Editing a nanobody against LolA

The target is LolA, the outer membrane lipoprotein carrier protein of Pseudomonadota: MKNLFKISCALIFSLVAFNSNTHATPSQKTLKMLEDYLNKAHTLTADFEQIDNNGKLSHGKFYLSRPGKLRLQYTDPNPLLIVADGEFLIHHDPSTKEITTMAISETPAEFILRHTINFKEDIKVIKFQEEQNFYKVTLAKTATAEAGTLMLKFSKAPLQLIQWIVIDAQGLDTTVNLTNLKTNAILNEKLFIFKEVSNF

The starting binder is a nanobody: QVKLQESGGGLVQPGESLTLSCAVSVRLIFIDYLGWYRQAPGKQREMVASISDDGSTKYLDSVKGRFTVSRDNTKNTVKLQMNSLKPEDTAIYYCNAVRDFFDNRKDYWGQGTQVTVSS

Co-folded model of the target and the binder:
Amino acid sequence: MKNLFKISCALIFSLVAFNSNTHATPSQKTLKMLEDYLNKAHTLTADFEQIDNNGKLSHGKFYLSRPGKLRLQYTDPNPLLIVADGEFLIHHDPSTKEITTMAISETPAEFILRHTINFKEDIKVIKFQEEQNFYKVTLAKTATAEAGTLMLKFSKAPLQLIQWIVIDAQGLDTTVNLTNLKTNAILNEKLFIFKEVSNF
Amino acid sequence: QVKLQESGGGLVQPGESLTLSCAVSVRLIFIDYLGWYRQAPGKQREMVASISDDGSTKYLDSVKGRFTVSRDNTKNTVKLQMNSLKPEDTAIYYCNAVRDFFDNRKDYWGQGTQVTVSS
């Protein structure tokens, strides 16, 4: 399967059923808190584990510096590299030697790379769930023919992003679990420069 | 690949206890529900116990108060403590893991372990 590049890529396709729920004040307060958490994290680092639609496991390291900068370095089973350098997202598959470049604005990663993240405008909350230990927020794009969703899962104590699930337009799922998450650490800018990355 | 491996089955006398254990090949944070099903000869597979990612449990009525399901996220295991066993509990017990997100449910099953309670 050559298409692991799609891991970050699931288009959020709109399922717009929730226009009628404007009075859920406690959930709106919690959603604002989660929004603020995400926006206060100017950099993120984590280890990640990933399961694709077929149950295939992948592992790696995740680095993010908003706006516009990201690194996903896979180690097992395929040492794939994904770098966002501020303008372009570059996908390098060393096993095939393929390099694919796209504008960040045209990728699903754009949401997490924005200057300001909000759960409004082009994104709607289609489901909010509070459990004893977790918050789960399910997002879709506003009213379009697209059919994709993103779920974000947060721990409560400490408040922390721990997982996301993406279902793309073809119904293929990708689940990413984050561990050892750190926010606002100082990061080496060379992480976000494709040609100068030593892992190639 | 999500893989499940059961252990702890065997032959026991009525009134005795067994602990079933199931090792899961991925971190349990990936799994929404873990549980145990059983199938007696000539019968359909039935849910015995389940535990959610948040720790909520459900039990078959006939085992409530006798069986306890638990999960250990550090060891990637789910366990079924079976107390006060009866001949009617004789079955193959299967570990089950469910990834259930939106309308996209995926079930994973172990090979099963035999529990036999002498009649």

The site is a stretch of LolA's strands and adjoining loops, where hydrophobic Ile51, Ile165 and Ile167 lie among charged residues such as Glu49, Glu131, Lys136 and Asp173. The nanobody reaches it with all three binding loops, CDR1, CDR2 and CDR3. Numbering is sequential along each chain, without an antibody numbering scheme.

All structures and effects here come from computational prediction, not measurement. Each variant is built on and compared with the incumbent, the best design so far. Edits are always in the binder.

Q: What do Val26Met, Phe30Val and Asp53Val do together?

A: They bring a large predicted loss, with no reliable pose. In CDR1, Val26 rests on LolA's Ile51 and Leu57, and Phe30 on Glu49, Ile51, Thr175 and Asn177. CDR2's Asp53 forms salt bridges with LolA's Lys136 and Lys153, which valine cannot do. Any of these edits could be responsible.

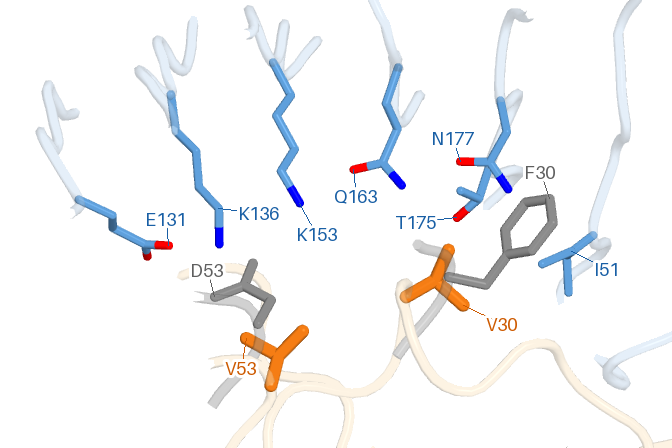
Phe30Val and Asp53Val, with old side chains gray, new ones orange and target residues, including Ile51, Lys136 and Lys153, blue. These views use one predicted model apiece and draw its polar contacts as dashes; the text goes by what most predictions agree on, which may be fewer bonds.

Q: What about Asp100Glu in CDR3?

A: The prediction is essentially unchanged. Neither acid holds a steady contact with LolA, so the extra length seems to matter little. The incumbent stays.

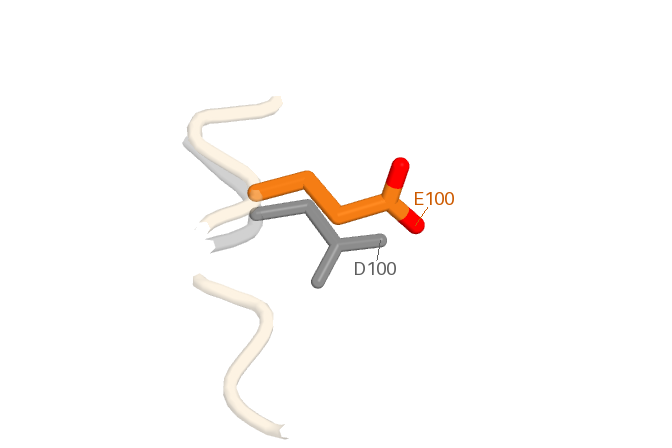
Asp100Glu, with no target residue near enough to draw.

Q: How does Phe30Leu fare alone?

A: The predicted effect is negative, and the pose becomes uncertain. Leucine is still hydrophobic, but probably cannot cover the patch around LolA's Ile51 and Thr175 as a flat ring does.

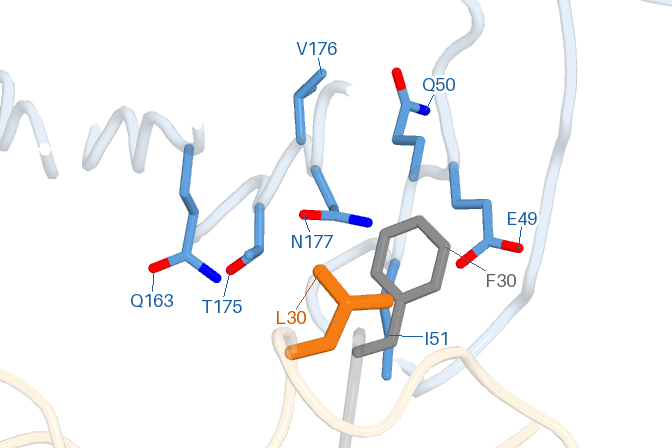
Phe30Leu beside target Glu49, Ile51, Thr175 and Asn177.

Q: And Phe101Tyr in CDR3?

A: This is a predicted loss. Both rings lie against LolA's Ile165, Ile167 and Asp173, so the contacts do not explain it. Possibly the added hydroxyl is awkward to bury beside the isoleucines.

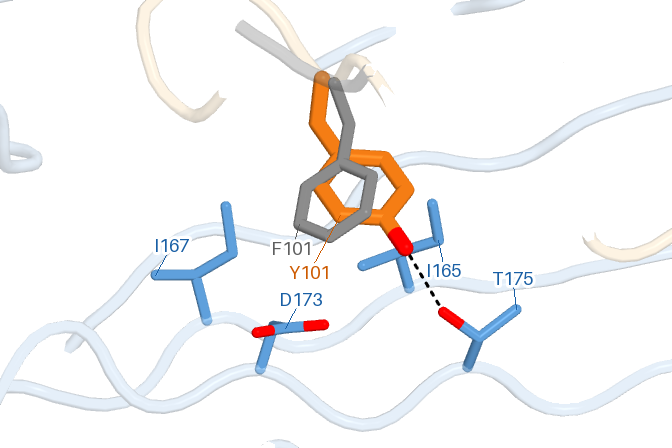
Phe101Tyr with target Ile165, Ile167 and Asp173.

Q: What follows from Phe30Gln, Asp54Gln and Lys106Tyr?

A: A large predicted loss follows, and no dependable pose emerges. Besides removing the ring at 30, the variant alters Asp54, which hydrogen-bonds to LolA's loop at Gln132 and Asn133, and Lys106, which bonds to its Asn53 and pairs with Asp173. Their separate costs are unknown.

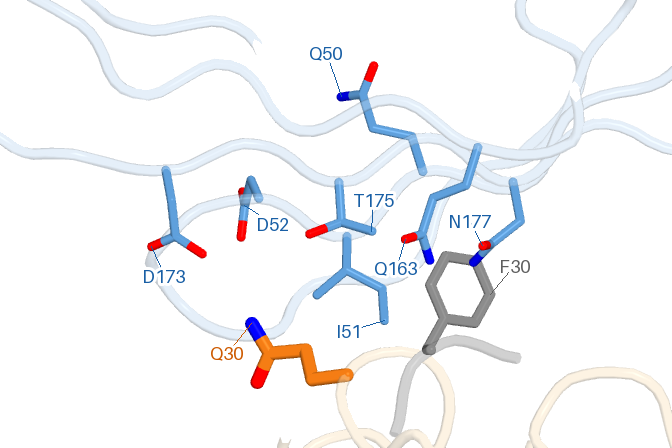
Phe30Gln near target Ile51, Thr175 and Asn177.

Q: How do Asp54Leu and Arg99Ala compare with the incumbent?

A: The predicted effect is strongly negative, with the binder's placement unresolved. Leucine's side chain cannot hydrogen-bond to the target loop, and alanine cannot replace Arg99's salt bridge to LolA's Asp173 or its hydrogen bond to Thr175. Either may matter.

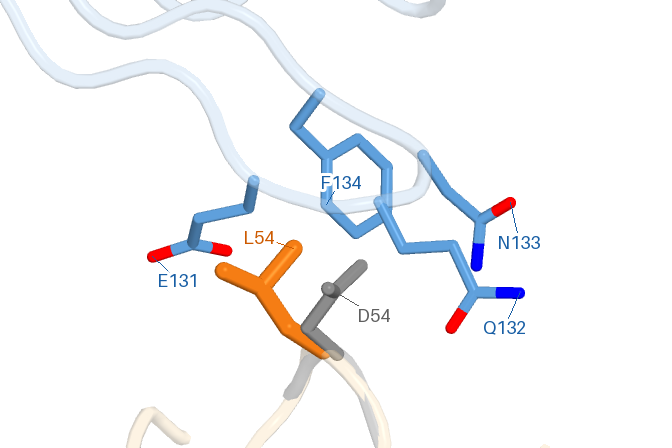
Asp54Leu, laid onto the earlier design's pose, by target Glu131, Gln132 and Asn133.

Q: What does Phe30Arg do?

A: It causes a large predicted loss and leaves the pose in doubt. Although LolA's acidic Glu49 is nearby, a flexible, charged chain is probably a poor substitute for a ring over Ile51.

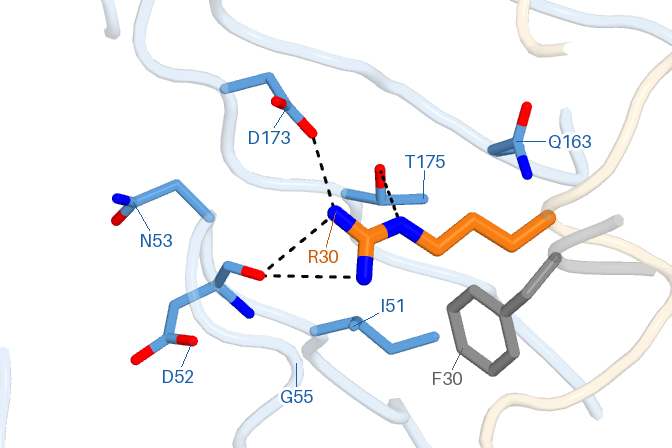
Phe30Arg near target Ile51, Asp173 and Thr175.

Q: What happens with Ile29Tyr, Ser56Arg and Phe102Tyr?

A: The predicted effect is positive, and this variant becomes the incumbent. Tyr29 keeps isoleucine's backbone hydrogen bond to LolA's Gln163 and its contact with Asn177, and adds a hydrogen bond to Glu49, while the binder's Arg27 loses its packing there. Arg56 forms a salt bridge with target Glu131, where serine had no steady partner. The ring at 102 stays on LolA's Thr138 but trades Met151 and Ile167 for Ile126 and Lys127. The new polar bonds plausibly help, though no edit can be credited separately.

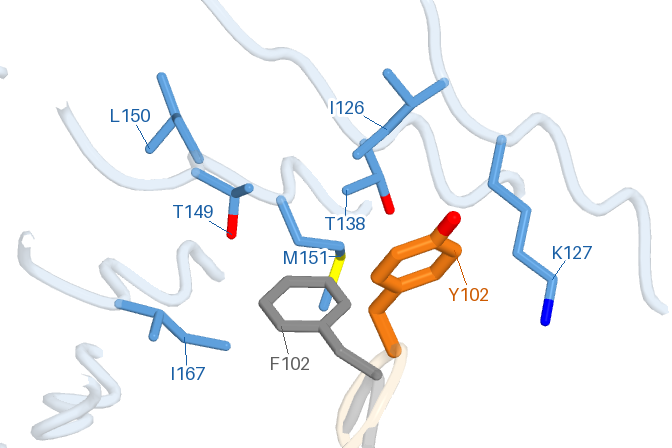
Phe102Tyr among target Ile126, Lys127, Thr138, Met151 and Ile167.

Q: How do Phe30Leu and Phe101Leu fare on this background?

A: The pair gives a large predicted loss, without a trustworthy pose. Phe30, now also touching LolA's Gln50, and Phe101, on Ile165 and Asp173, both give way to smaller side chains. Reduced packing is a likely cause.

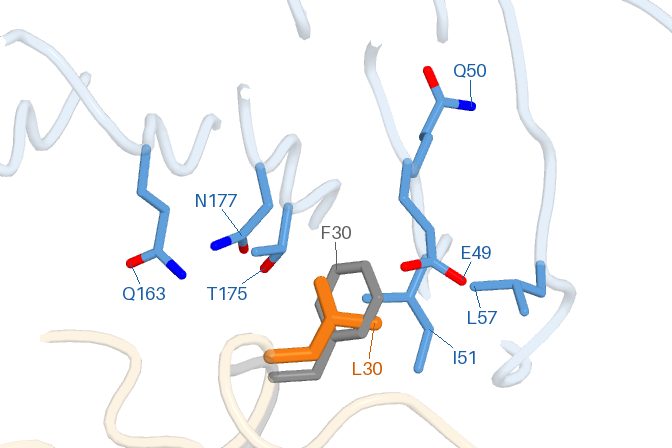
Phe30Leu with target Glu49, Gln50, Ile51 and Thr175.

Q: And Phe30Arg on the present incumbent?

A: Again the predicted effect is strongly negative and the pose unsettled. The edits carried forward evidently do not make up for losing the ring against LolA's Ile51.

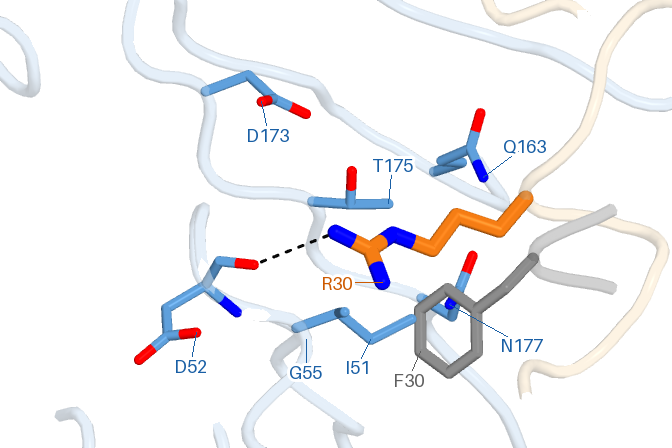
Phe30Arg beside target Ile51, Thr175 and Asn177.

Q: What about Arg27Tyr with Phe30Asn?

A: The predicted loss is large, and no clear binding arrangement appears. Arg27 only grazes LolA's Glu49, so suspicion falls on small, polar asparagine replacing the well-packed Phe30, though this variant cannot separate the two.

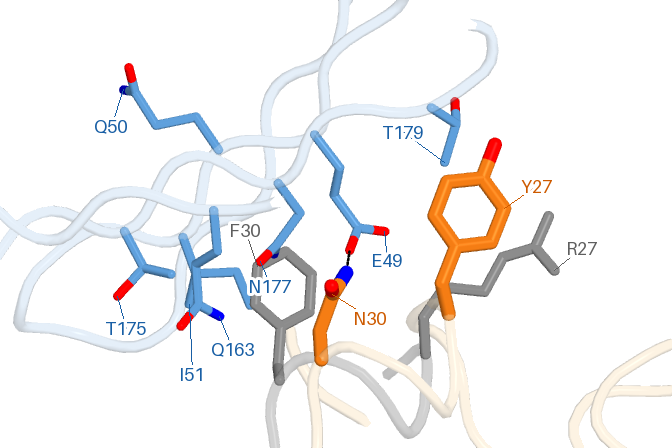
Arg27Tyr and Phe30Asn near target Glu49, Ile51 and Asn177.

Q: What does Asn104Tyr do in CDR3?

A: It yields a predicted gain and is carried forward. Asparagine hardly reaches LolA's Asp173, whereas tyrosine lies against Ile167 and Asp173 and hydrogen-bonds to the latter. A ring with a polar tip seems well suited to a hydrophobic residue beside an acid. The binder's Val26 also regains contact with target Ile51.

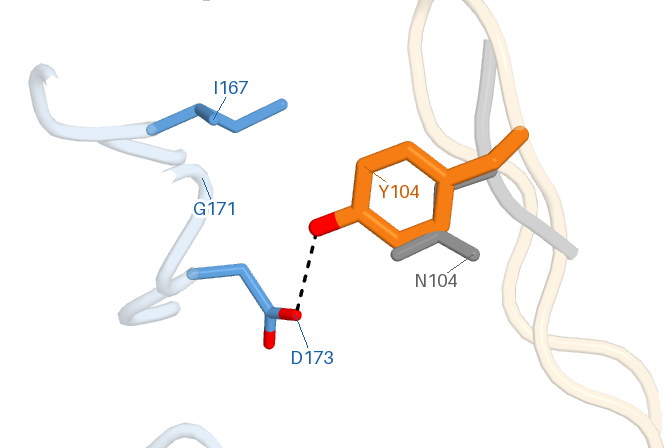
Asn104Tyr with target Ile167, Gly171 and Asp173.

Q: What comes of Tyr29Phe, Arg99Ser and Tyr104Glu?

A: The result is a large predicted loss, with the binder in a different pose. Residue 29 leaves LolA's Glu49, Gln163 and Asn177 for Thr138, Met151, Ile165 and Ile167. Arg99 had contacted target Ile51 and Thr175, but neither Ser99 nor Glu104 finds a steady partner. Glutamate may also be repelled by LolA's Asp173.

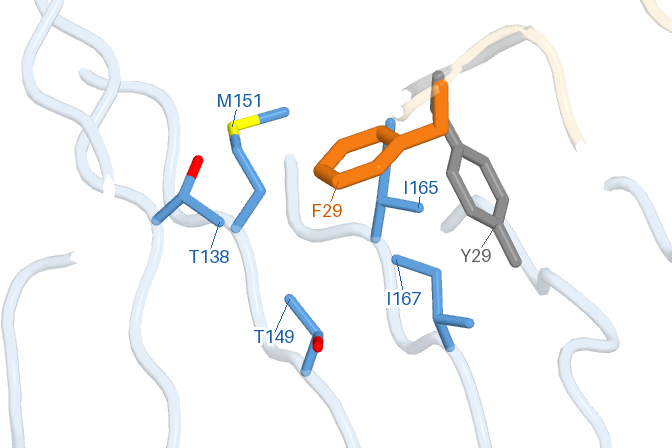
Tyr29Phe, with the old binder laid onto the new pose, near target Thr138, Met151, Ile165 and Ile167.

Q: How about Asp54Asn and Phe101Gln?

A: The predicted effect is strongly negative, and the pose is unreliable. Asparagine removes a charge close to LolA's like-charged Glu131, but may alter the hydrogen bonds to Gln132 and Asn133. Glutamine puts a polar group where Phe101 covered target Ile165 and Ile167. Either edit could dominate.

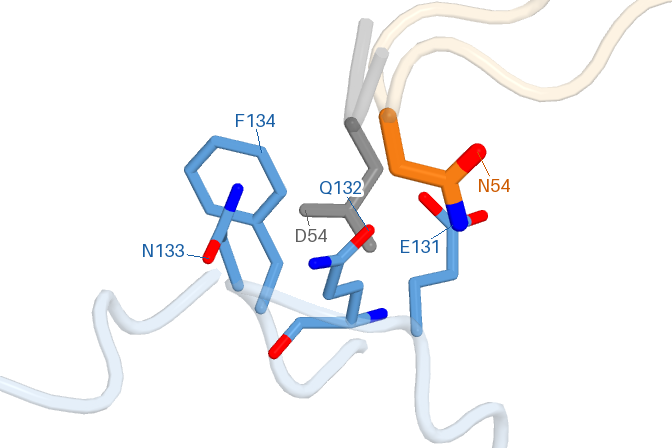
Asp54Asn by target Glu131, Gln132, Asn133 and Phe134.

Q: What do Phe30Ile, Asp32Asn and Asp54Arg do?

A: A large predicted loss results, with no convincing pose. The ring at 30 goes, as does the charge behind Asp32's salt bridge to LolA's Lys136. Arginine at 54 might complement target Glu131, but is much longer than the aspartate that fits that loop. The blame cannot be divided.

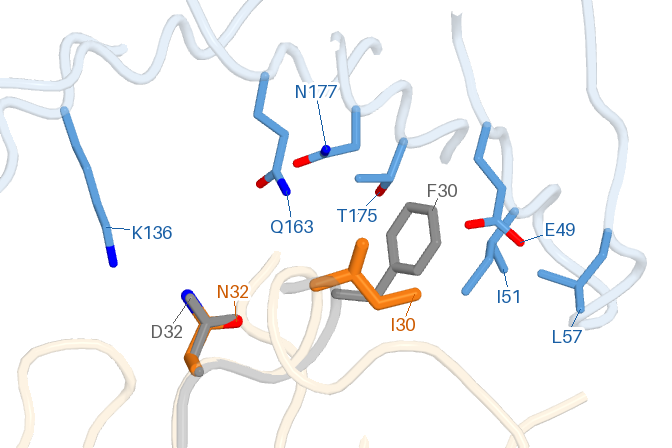
Phe30Ile and Asp32Asn, laid onto the earlier design's pose, near target Ile51, Lys136 and Asn177.

Q: And Phe30Asp alone?

A: Its predicted effect is strongly negative, leaving the placement uncertain. Aspartate offers little surface to LolA's Ile51 and would bring negative charge near Glu49, which may compound the lost packing.

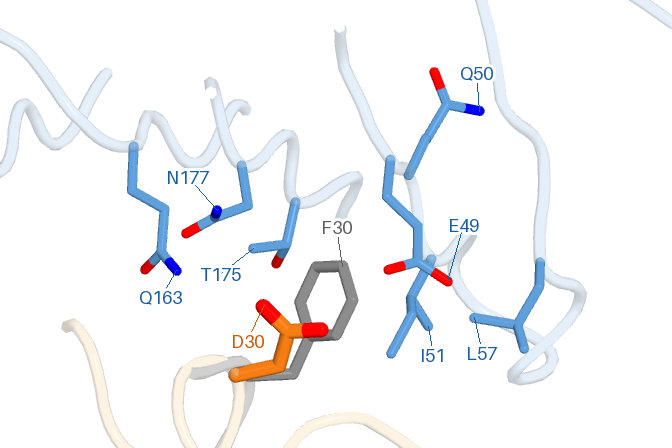
Phe30Asp, laid onto the earlier design's pose, near target Glu49, Ile51 and Thr175.

Q: What happens when Asp100Glu is paired with Arg105Thr?

A: There is a predicted gain, and both CDR3 edits are kept. Glu100 just brushes LolA's Ile165, neither residue at 105 has a steady contact, and Tyr104 stops packing on target Asp173 while keeping its hydrogen bond. These contacts do not explain the gain. Asp100Glu alone was neutral, but on an earlier background, so the credit remains open.

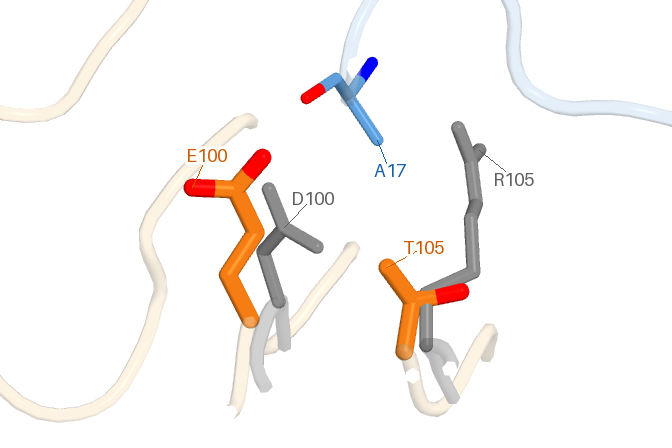
Asp100Glu and Arg105Thr, with the old binder laid onto the new pose, and target Ala17.

That variant is the best overall. It carries Ile29Tyr, Ser56Arg, Asp100Glu, Phe102Tyr, Asn104Tyr and Arg105Thr, and shows a large predicted gain over the start, with a confidently modelled interface.

Its sequence is: QVKLQESGGGLVQPGESLTLSCAVSVRLYFIDYLGWYRQAPGKQREMVASISDDGRTKYLDSVKGRFTVSRDNTKNTVKLQMNSLKPEDTAIYYCNAVREFYDYTKDYWGQGTQVTVSS

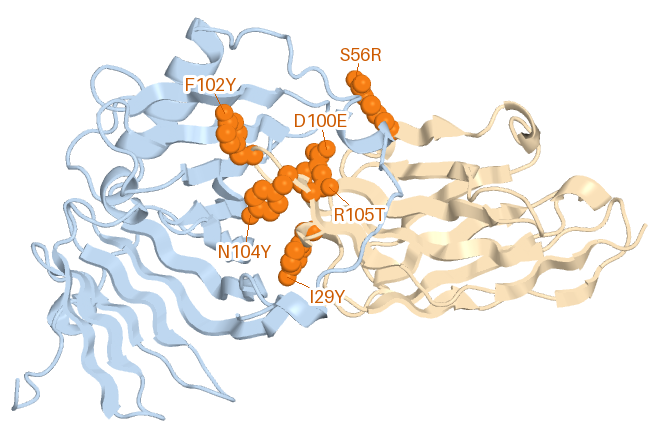
The final complex, with LolA pale blue, the binder pale orange and side chains that differ from the start as orange spheres.

So what does LolA want from a binder? The predictions favor aromatic side chains across its strands. Phe30, over target Ile51, Thr175 and Asn177, has the firmest support, since every variant replacing it does worse. Position 101, on Ile165, prefers phenylalanine to tyrosine. At 104, tyrosine improves on asparagine, covering Ile167 and bonding to Asp173. Tyr29, by LolA's Glu49, and Tyr102, by Ile126 and Lys127, belong to the favored design, although they arrived together with Arg56, whose salt bridge does not persist in the final model.

Around the rings, the predictions favor keeping the polar partners: binder Asp32 and Asp53 facing LolA's lysines, Asp54 at the Gln132 and Asn133 loop, Arg99 on Thr175, and Lys106 by Asn53 and Asp173. These were changed only in combinations, so their individual worth is less certain. The edits to avoid are aliphatic, polar or charged replacements for Phe30, a hydroxyl at 101, and removing several established contacts at once.